# Reshaping a minibinder for a Foxborovirus minor tail protein

The binder covers the edge of a β-strand on the Foxborovirus minor tail protein, along with a neighboring patch of aromatic and aliphatic side chains. It is an 81-residue minibinder whose third strand pairs with that edge. All structures and binding effects described here are computed estimates, untested by experiment.

Target sequence: MPSTNADKLEIADYIASRVNKITPHSGDPGTTGANRIGTLEAALTWPAAAMNGAVARAVSNPAAVVIPANTTVSHYGVWNGSTFRRGYPMQNPITTGPSPVSVDLTAEVNYTA

Starting binder: NYSEEEIRRIAREIFEEVKAEFGDFGYLFGEVKDGDKHEFVFLVMLKEFRREVRRRIKERFPNLSDQEIDQLIIKALRESQ

Predicted structure:
Amino acid sequence: MPSTNADKLEIADYIASRVNKITPHSGDPGTTGANRIGTLEAALTWPAAAMNGAVARAVSNPAAVVIPANTTVSHYGVWNGSTFRRGYPMQNPITTGPSPVSVDLTAEVNYTA
Amino acid sequence: NYSEEEIRRIAREIFEEVKAEFGDFGYLFGEVKDGDKHEFVFLVMLKEFRREVRRRIKERFPNLSDQEIDQLIIKALRESQ
């Protein structure tokens, strides 16, 4: 049964509200946030979700992280404060060379049902 | 004066021009959970790349807010994958 757009937007905003921090990882974070790269983290803030066709979508403001030289980021973890929520593999891992690399991280929640 | 669709098309063209100048960048995708259709996607861009795309979009459309430009960039990144 179809949900209303208002209901979809509320759900997308709720999912986004459970995540306010993202961390780069050099391996699978598991269920505890394992393999975190040092203390690197970025805070996430979320504008209200909007409809994109039938999808309710929340897009975070960009958050900056500097990845150290000679470092591989293979995964990211998402957190609510100190509470680890889950990890995600990167489709395209980043391996930095002899210089650090500054990146902007954006998170997106897509909810269709 | 430009339609929303035309703004998106031009922003996408700018994104692709800068991408060709800069080369590769990475992103992160979330997983679809069991019966639910929510997807948590994480998108990564080099700061210098994003800054240049943003600069060119702002030059073309000076009345767009920073948030509007950021959304155009992320849409272009997502569509380029």
């Amino acid at each position: 049964m179809p949900s209303t757009n208002a209901d979809k937007l509320e759900i997308a905003d709720y999912i986004a509200s459970r995540v306010n921090k993202i961390t780069p990882h050099s391996g699978d974070p598991g269920t505890t946030g394992a393999n975190r790269i040092g203390t690197l983290e970025a805070a996430l803030t979320w504008p209200a979700a909007a409809m994109n066709g039938a999808v309710a979508r929340a897009v975070s403001n960009p958050a900056a992280v500097v990845i150290p030289a000679n470092t591989t980021v293979s995964h990211y973890g998402v957190w609510n404060g100190s509470t680890f929520r889950r990890g995600y593999p990167m489709q395209n891992p980043i391996t930095t060379g002899p210089s650090p690399v500054s990146v902007d991280l954006t998170a997106e929640v897509n909810y269709t049902a | 004066n430009y339609s929303e669709e035309e703004i998106r098309r031009i922003a996408r063209e700018i994104f692709e021009e800068v991408k060709a100048e800069f080369g590769d960048f990475g992103y992160l995708f979330g997983e679809v959970k069991d019966g639910d259709k929510h997807e948590f996607v994480f998108l990564v861009m080099l700061k210098e790349f994003r800054r240049e795309v943003r600069r060119r979009i702002k030059e073309r459309f000076p009345n767009l807010s920073d948030q509007e430009i950021d959304q155009l960039i992320i849409k272009a990144l997502r569509e380029s994958q």

Every change is made in the binder, and each mutant is compared with its parent, the best design up to that point.

## The pairing strand and the second helix

In what direction, if any, does p.Leu46Ser move binding? In neither: predicted binding stays put. Leu46, at the end of the third strand, only grazes target Val101, Ser102 and Val103. Serine does likewise and also brushes target Asp104, suggesting that hydrophobic bulk adds little here. The parent stays.

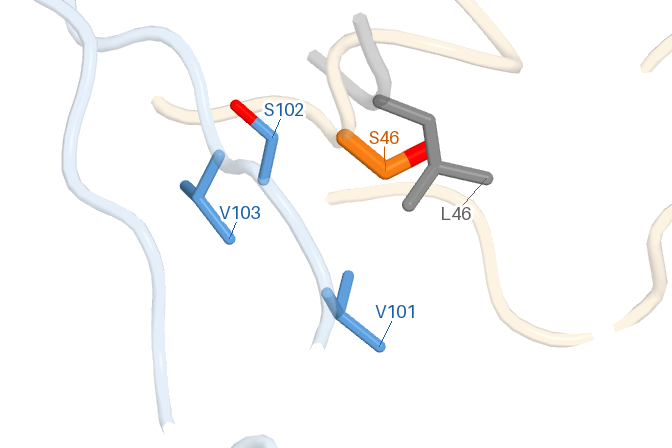
The p.Leu46Ser change, with the old side chain gray, the new one orange, and target Val101, Ser102 and Val103 blue. The close-ups each come from a single predicted structure, whose polar contacts are dashed; the discussion ignores those that don't recur across predictions.

Is p.Lys47Glu a poorer binder than the parent? Yes, it is predicted to be poorer. Lys47, in the second helix, rests against target Ser102 and Asp104, making a backbone hydrogen bond with the former and a salt bridge with the latter. The mutant cannot be placed reliably on the target, plausibly because glutamate turns that charge attraction into repulsion. Lysine is kept.

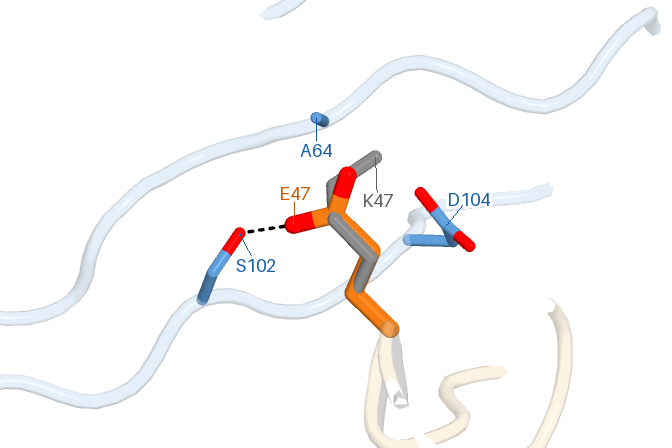
The p.Lys47Glu change beside target Ala64, Ser102 and Asp104.

What's the verdict on p.Phe42Ser? Unfavorable, with weaker predicted binding. Phe42 reaches from the third strand to target Ile22, Tyr76 and Ala107. Small, polar serine probably cannot fill this hydrophobic patch, though the mutant's binding arrangement is uncertain. The change is dropped.

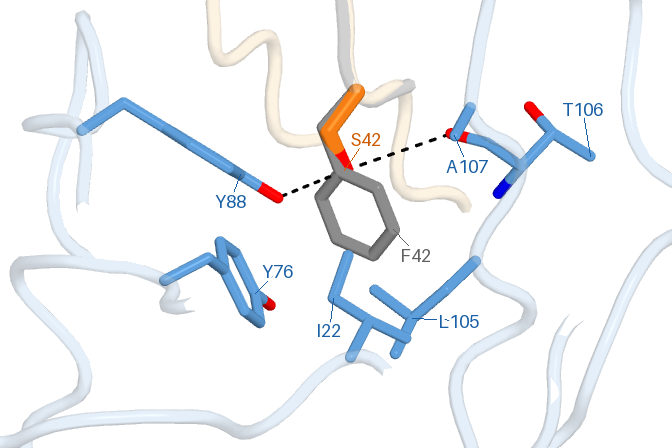
The p.Phe42Ser change among target Ile22, Tyr76, Tyr88 and Ala107.

Does p.Phe42Arg hurt or help binding? It hurts, according to the prediction. No dependable contacts emerge to replace those of the ring with target Ile22, Tyr76 and Ala107. Arginine is large but charged, so together with serine it suggests that the patch needs nonpolar character as well as bulk. Phe42 remains.

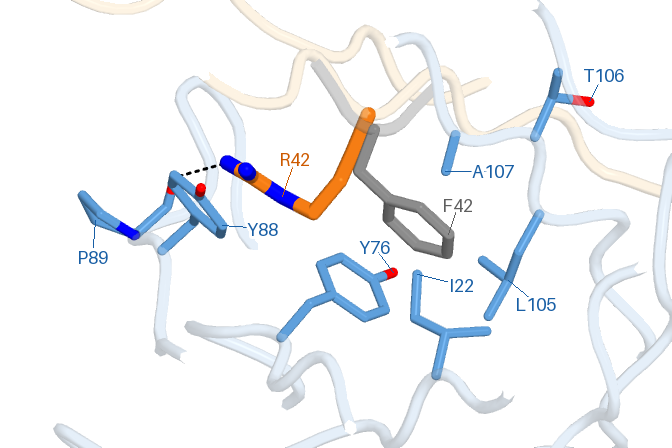
The p.Phe42Arg change among target Ile22, Tyr76, Tyr88 and Ala107.

Is binding enhanced by p.Met45Pro? No, it is predicted to be greatly diminished. Met45 pairs through its backbone with target Asp104, whereas the mutant finds no convincing position on the target. Proline lacks an amide hydrogen and restricts the backbone, either of which could disturb this stretch of the third strand. The parent stands.

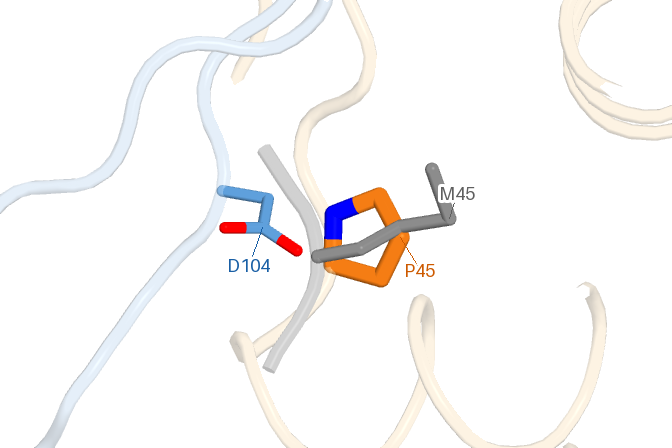
The p.Met45Pro mutant laid onto the parent's pose, beside target Asp104.

Does p.Glu39Asp leave affinity intact? Yes, computed affinity is about the same. Glu39, early in the third strand, shares a backbone hydrogen bond with target Asn110, while the shorter aspartate only skims target Glu108, Val109 and Asn110. The contacts do not explain why losing that bond costs so little. Glu39 stays.

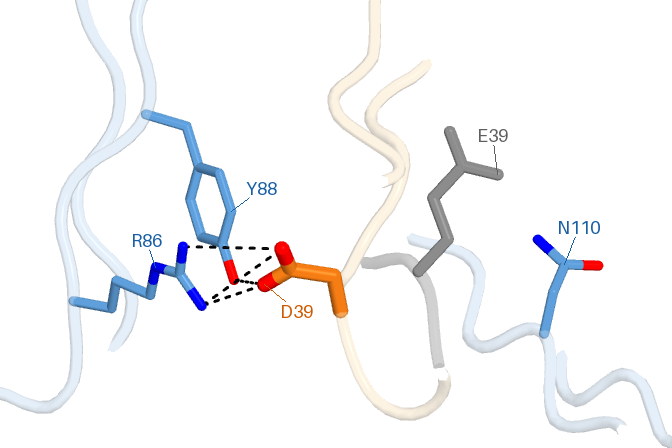
The p.Glu39Asp change near target Arg86, Tyr88 and Asn110.

## The third helix and the strand edge

Which way, if any, does p.Asp70Asn move binding? Upward, by prediction. Asp70, in the third helix, makes only glancing contact with target Pro62. Asparagine hydrogen-bonds to the backbone of target Ser60, and binder Gln71 settles against target Val59. Removing the negative charge may let the helix sit more comfortably here, and the amide can also donate hydrogen bonds. This mutant becomes the parent.

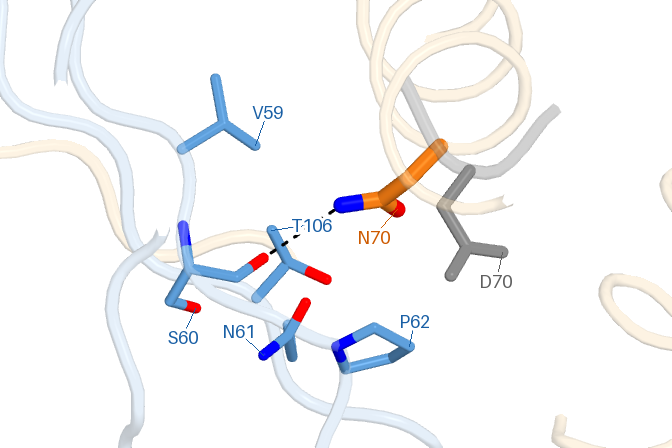
The p.Asp70Asn change beside target Val59, Ser60 and Pro62.

Is p.Leu43Pro a poorer binder than the parent? No, it is modeled as roughly equivalent. Leu43, midway along the third strand, makes a backbone hydrogen bond with target Thr106. Proline preserves the bond, presumably through its carbonyl, and lays its ring against that threonine. The strand appears to accommodate proline here, but the change is not carried forward.

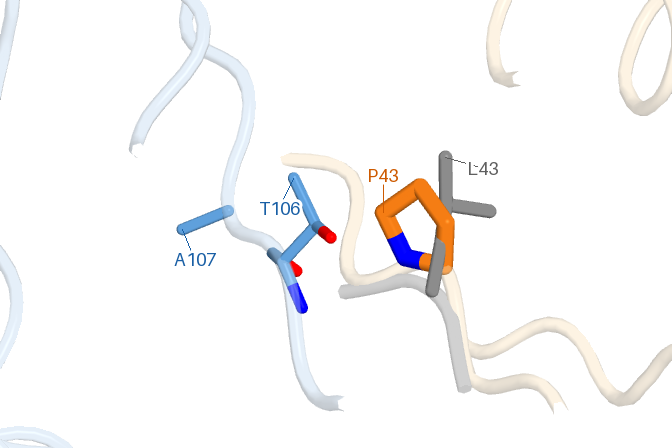
The p.Leu43Pro change beside target Thr106 and Ala107.

What's the verdict on p.Glu39Leu? Neutral, with predicted binding essentially unchanged. Like aspartate, leucine gives up the backbone bond to target Asn110 and has only faint contact with target Glu108, Val109 and Asn110. Neither that bond nor the negative charge seems essential. The parent is retained.

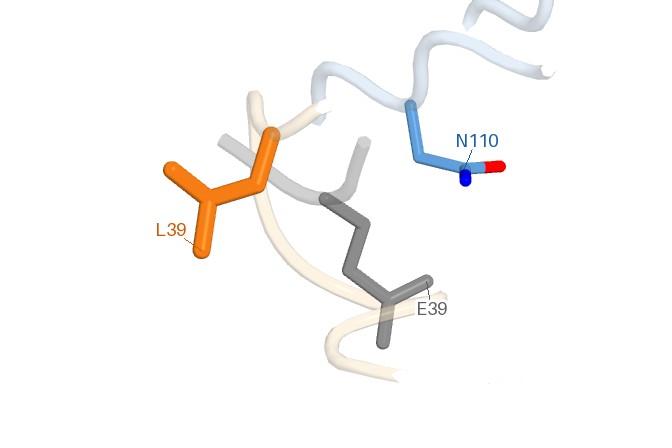
The p.Glu39Leu change beside target Asn110.

Does p.Lys75Asp hurt or help? It helps predicted binding. Lys75, in the third helix, has no lasting contact with the target, whereas aspartate forms a salt bridge with target Arg57. It also lies near the like-charged target Glu108, but the attraction apparently outweighs that repulsion. The new parent is p.Asp70Asn/p.Lys75Asp.

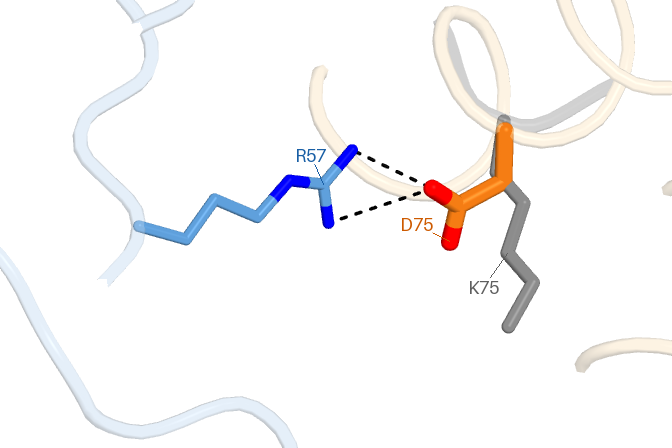
The p.Lys75Asp change beside target Arg57.

Is binding enhanced by p.Met45Pro in this parent? No, predicted binding again falls sharply. This time proline keeps a backbone hydrogen bond with target Asp104, as methionine does, so the contacts do not explain the loss. Strain in the strand is a possible cause in both parents. Met45 is kept.

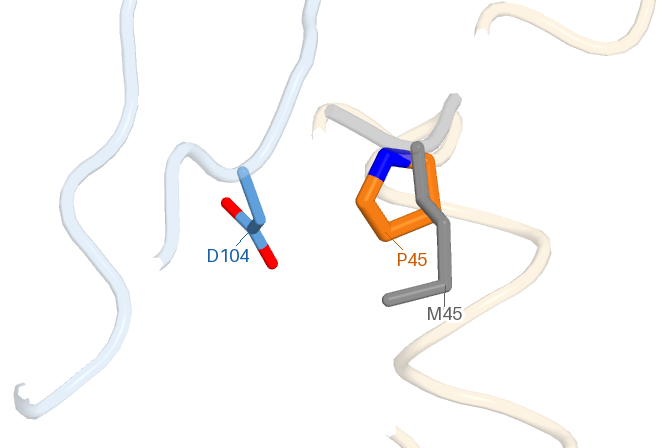
The p.Met45Pro change beside target Asp104.

Does p.Lys47Phe leave affinity intact? No, computed affinity drops. Phenylalanine keeps the backbone bond to target Ser102 and the packing against Ser102 and Val103, and it reaches target Ala64. However, the salt bridge to target Asp104 disappears, and binder Val44 loses contact with target Ile94. Taken with the glutamate mutant, this suggests that the positive charge matters, and Lys47 stays.

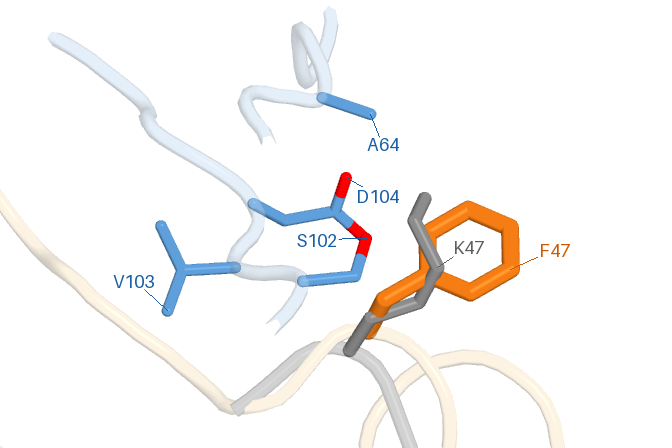
The p.Lys47Phe change among target Ala64, Ser102, Val103 and Asp104.

## The target loops facing the first strand and third helix

In what direction, if any, does p.Phe29Gln move binding? Predicted binding holds level. Phe29, in the first strand, just brushes target Gln91. Glutamine lies against target Met90 and Asn92 and hydrogen-bonds to the Asn92 backbone, while binder Val44 parts from target Ile94. The gains and losses may cancel, and Phe29 remains.

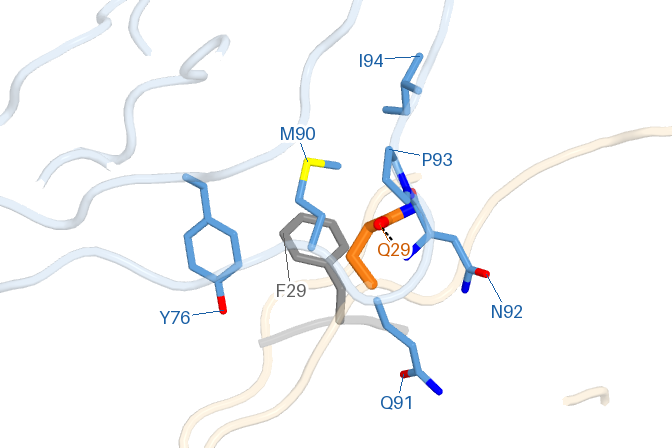
The p.Phe29Gln change near target Met90, Gln91, Asn92 and Ile94.

Is p.Asn70Phe a poorer binder than the parent? No, it is predicted to be comparable. The ring trades the hydrogen bond to target Ser60 for packing against target Val59, Pro62 and Thr106. Binder Phe29 gains target Ile22, Tyr88 and Leu105, while binder Phe42, Val44 and Lys47 lose target Ile22, Ile94 and Val103, respectively. Packing may substitute for the polar bond without bettering it, so the parent stays.

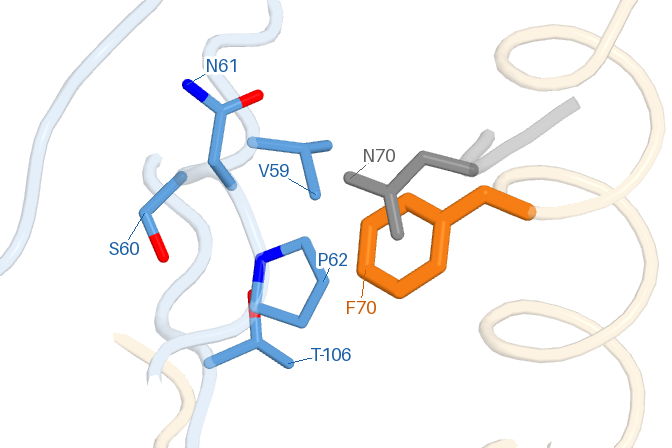
The p.Asn70Phe change among target Val59, Ser60, Pro62 and Thr106.

What's the verdict on p.Tyr27Gln? Favorable: predicted binding improves. Tyr27, in the first strand, scarcely reaches target Asn92 and Ile94. Glutamine nestles against target Met90 and Asn92 and hydrogen-bonds to the backbone of Gln91 and Asn92, so a flexible amide seems to suit this loop. Elsewhere, binder Phe29 gains target Tyr88 and Leu105, and binder Phe42 gains target Val19, although binder Val44 and Lys47 lose target Ile94 and Val103, respectively. The change is carried forward.

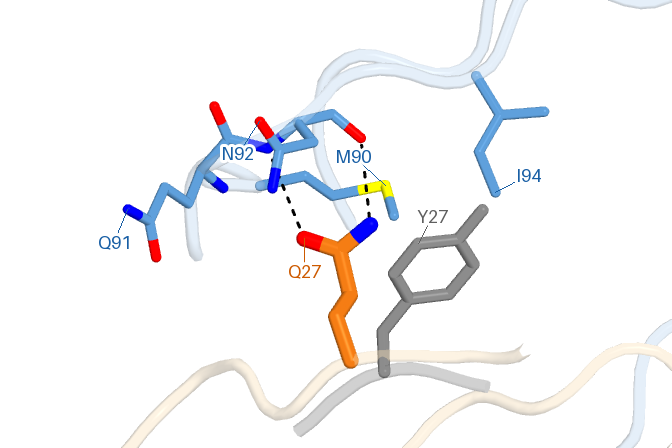
The p.Tyr27Gln change beside target Met90, Gln91, Asn92 and Ile94.

Does p.Asn70Tyr hurt or help? Neither, by prediction. Tyrosine gives up the bond to target Ser60, leans on target Pro62 and Thr106, and hydrogen-bonds to Thr106. Binder Phe29 and Glu31 gain backbone-mediated hydrogen bonds with target Gln91, and binder Phe42 meets target Tyr76. Meanwhile, binder Gln27, Phe29 and Phe40 lose their packing against target Met90, Tyr88 and Trp46, respectively. It looks like another even exchange, and Asn70 is kept.

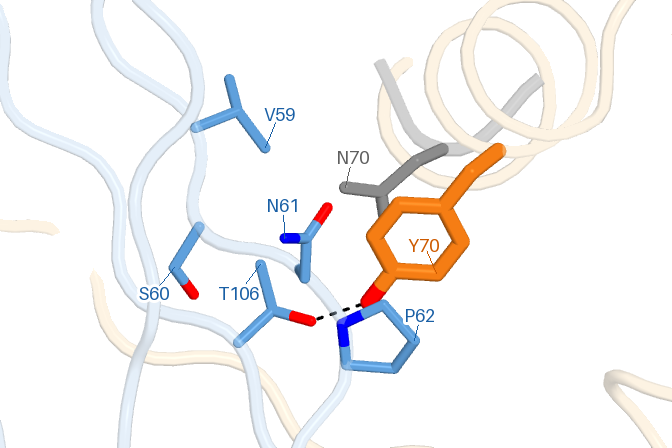
The p.Asn70Tyr change among target Val59, Ser60, Pro62 and Thr106.

## The whole interface

The best design is p.Tyr27Gln/p.Asp70Asn/p.Lys75Asp, which is predicted to bind far better than the starting binder.

Its sequence: NYSEEEIRRIAREIFEEVKAEFGDFGQLFGEVKDGDKHEFVFLVMLKEFRREVRRRIKERFPNLSDQEINQLIIDALRESQ

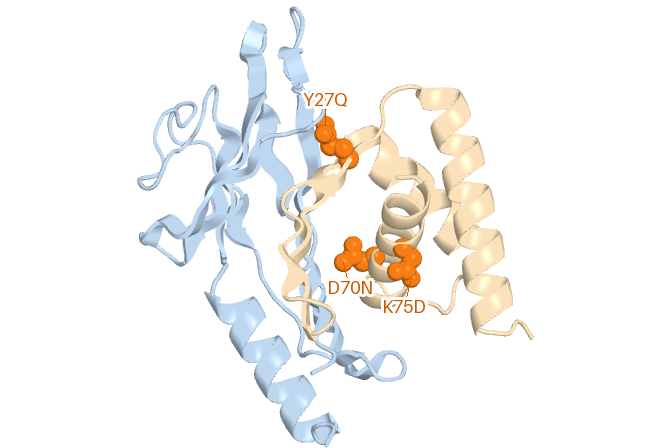
The final complex, with the target pale blue, the binder pale orange and the side chains that differ from the start as orange spheres.

What does this target want from a binder? The predictions favor a strand whose backbone pairs with target Asp104, Thr106 and Glu108, while nonpolar side chains at binder positions 40, 42 and 44 cover the adjacent hydrophobic patch. Of those three, only Phe42 is varied here. They also favor complementary charges, with binder Lys47 facing target Asp104 and binder Asp75 facing target Arg57. At the target's loops, they favor glutamine at binder position 27 and an uncharged residue at 70, where asparagine, phenylalanine and tyrosine fare alike.

Binder positions 29, 39, 43 and 46 tolerate the changes tried. The predictions argue against a small polar or charged residue at 42, against losing the positive charge at 47, and most strongly against proline at 45.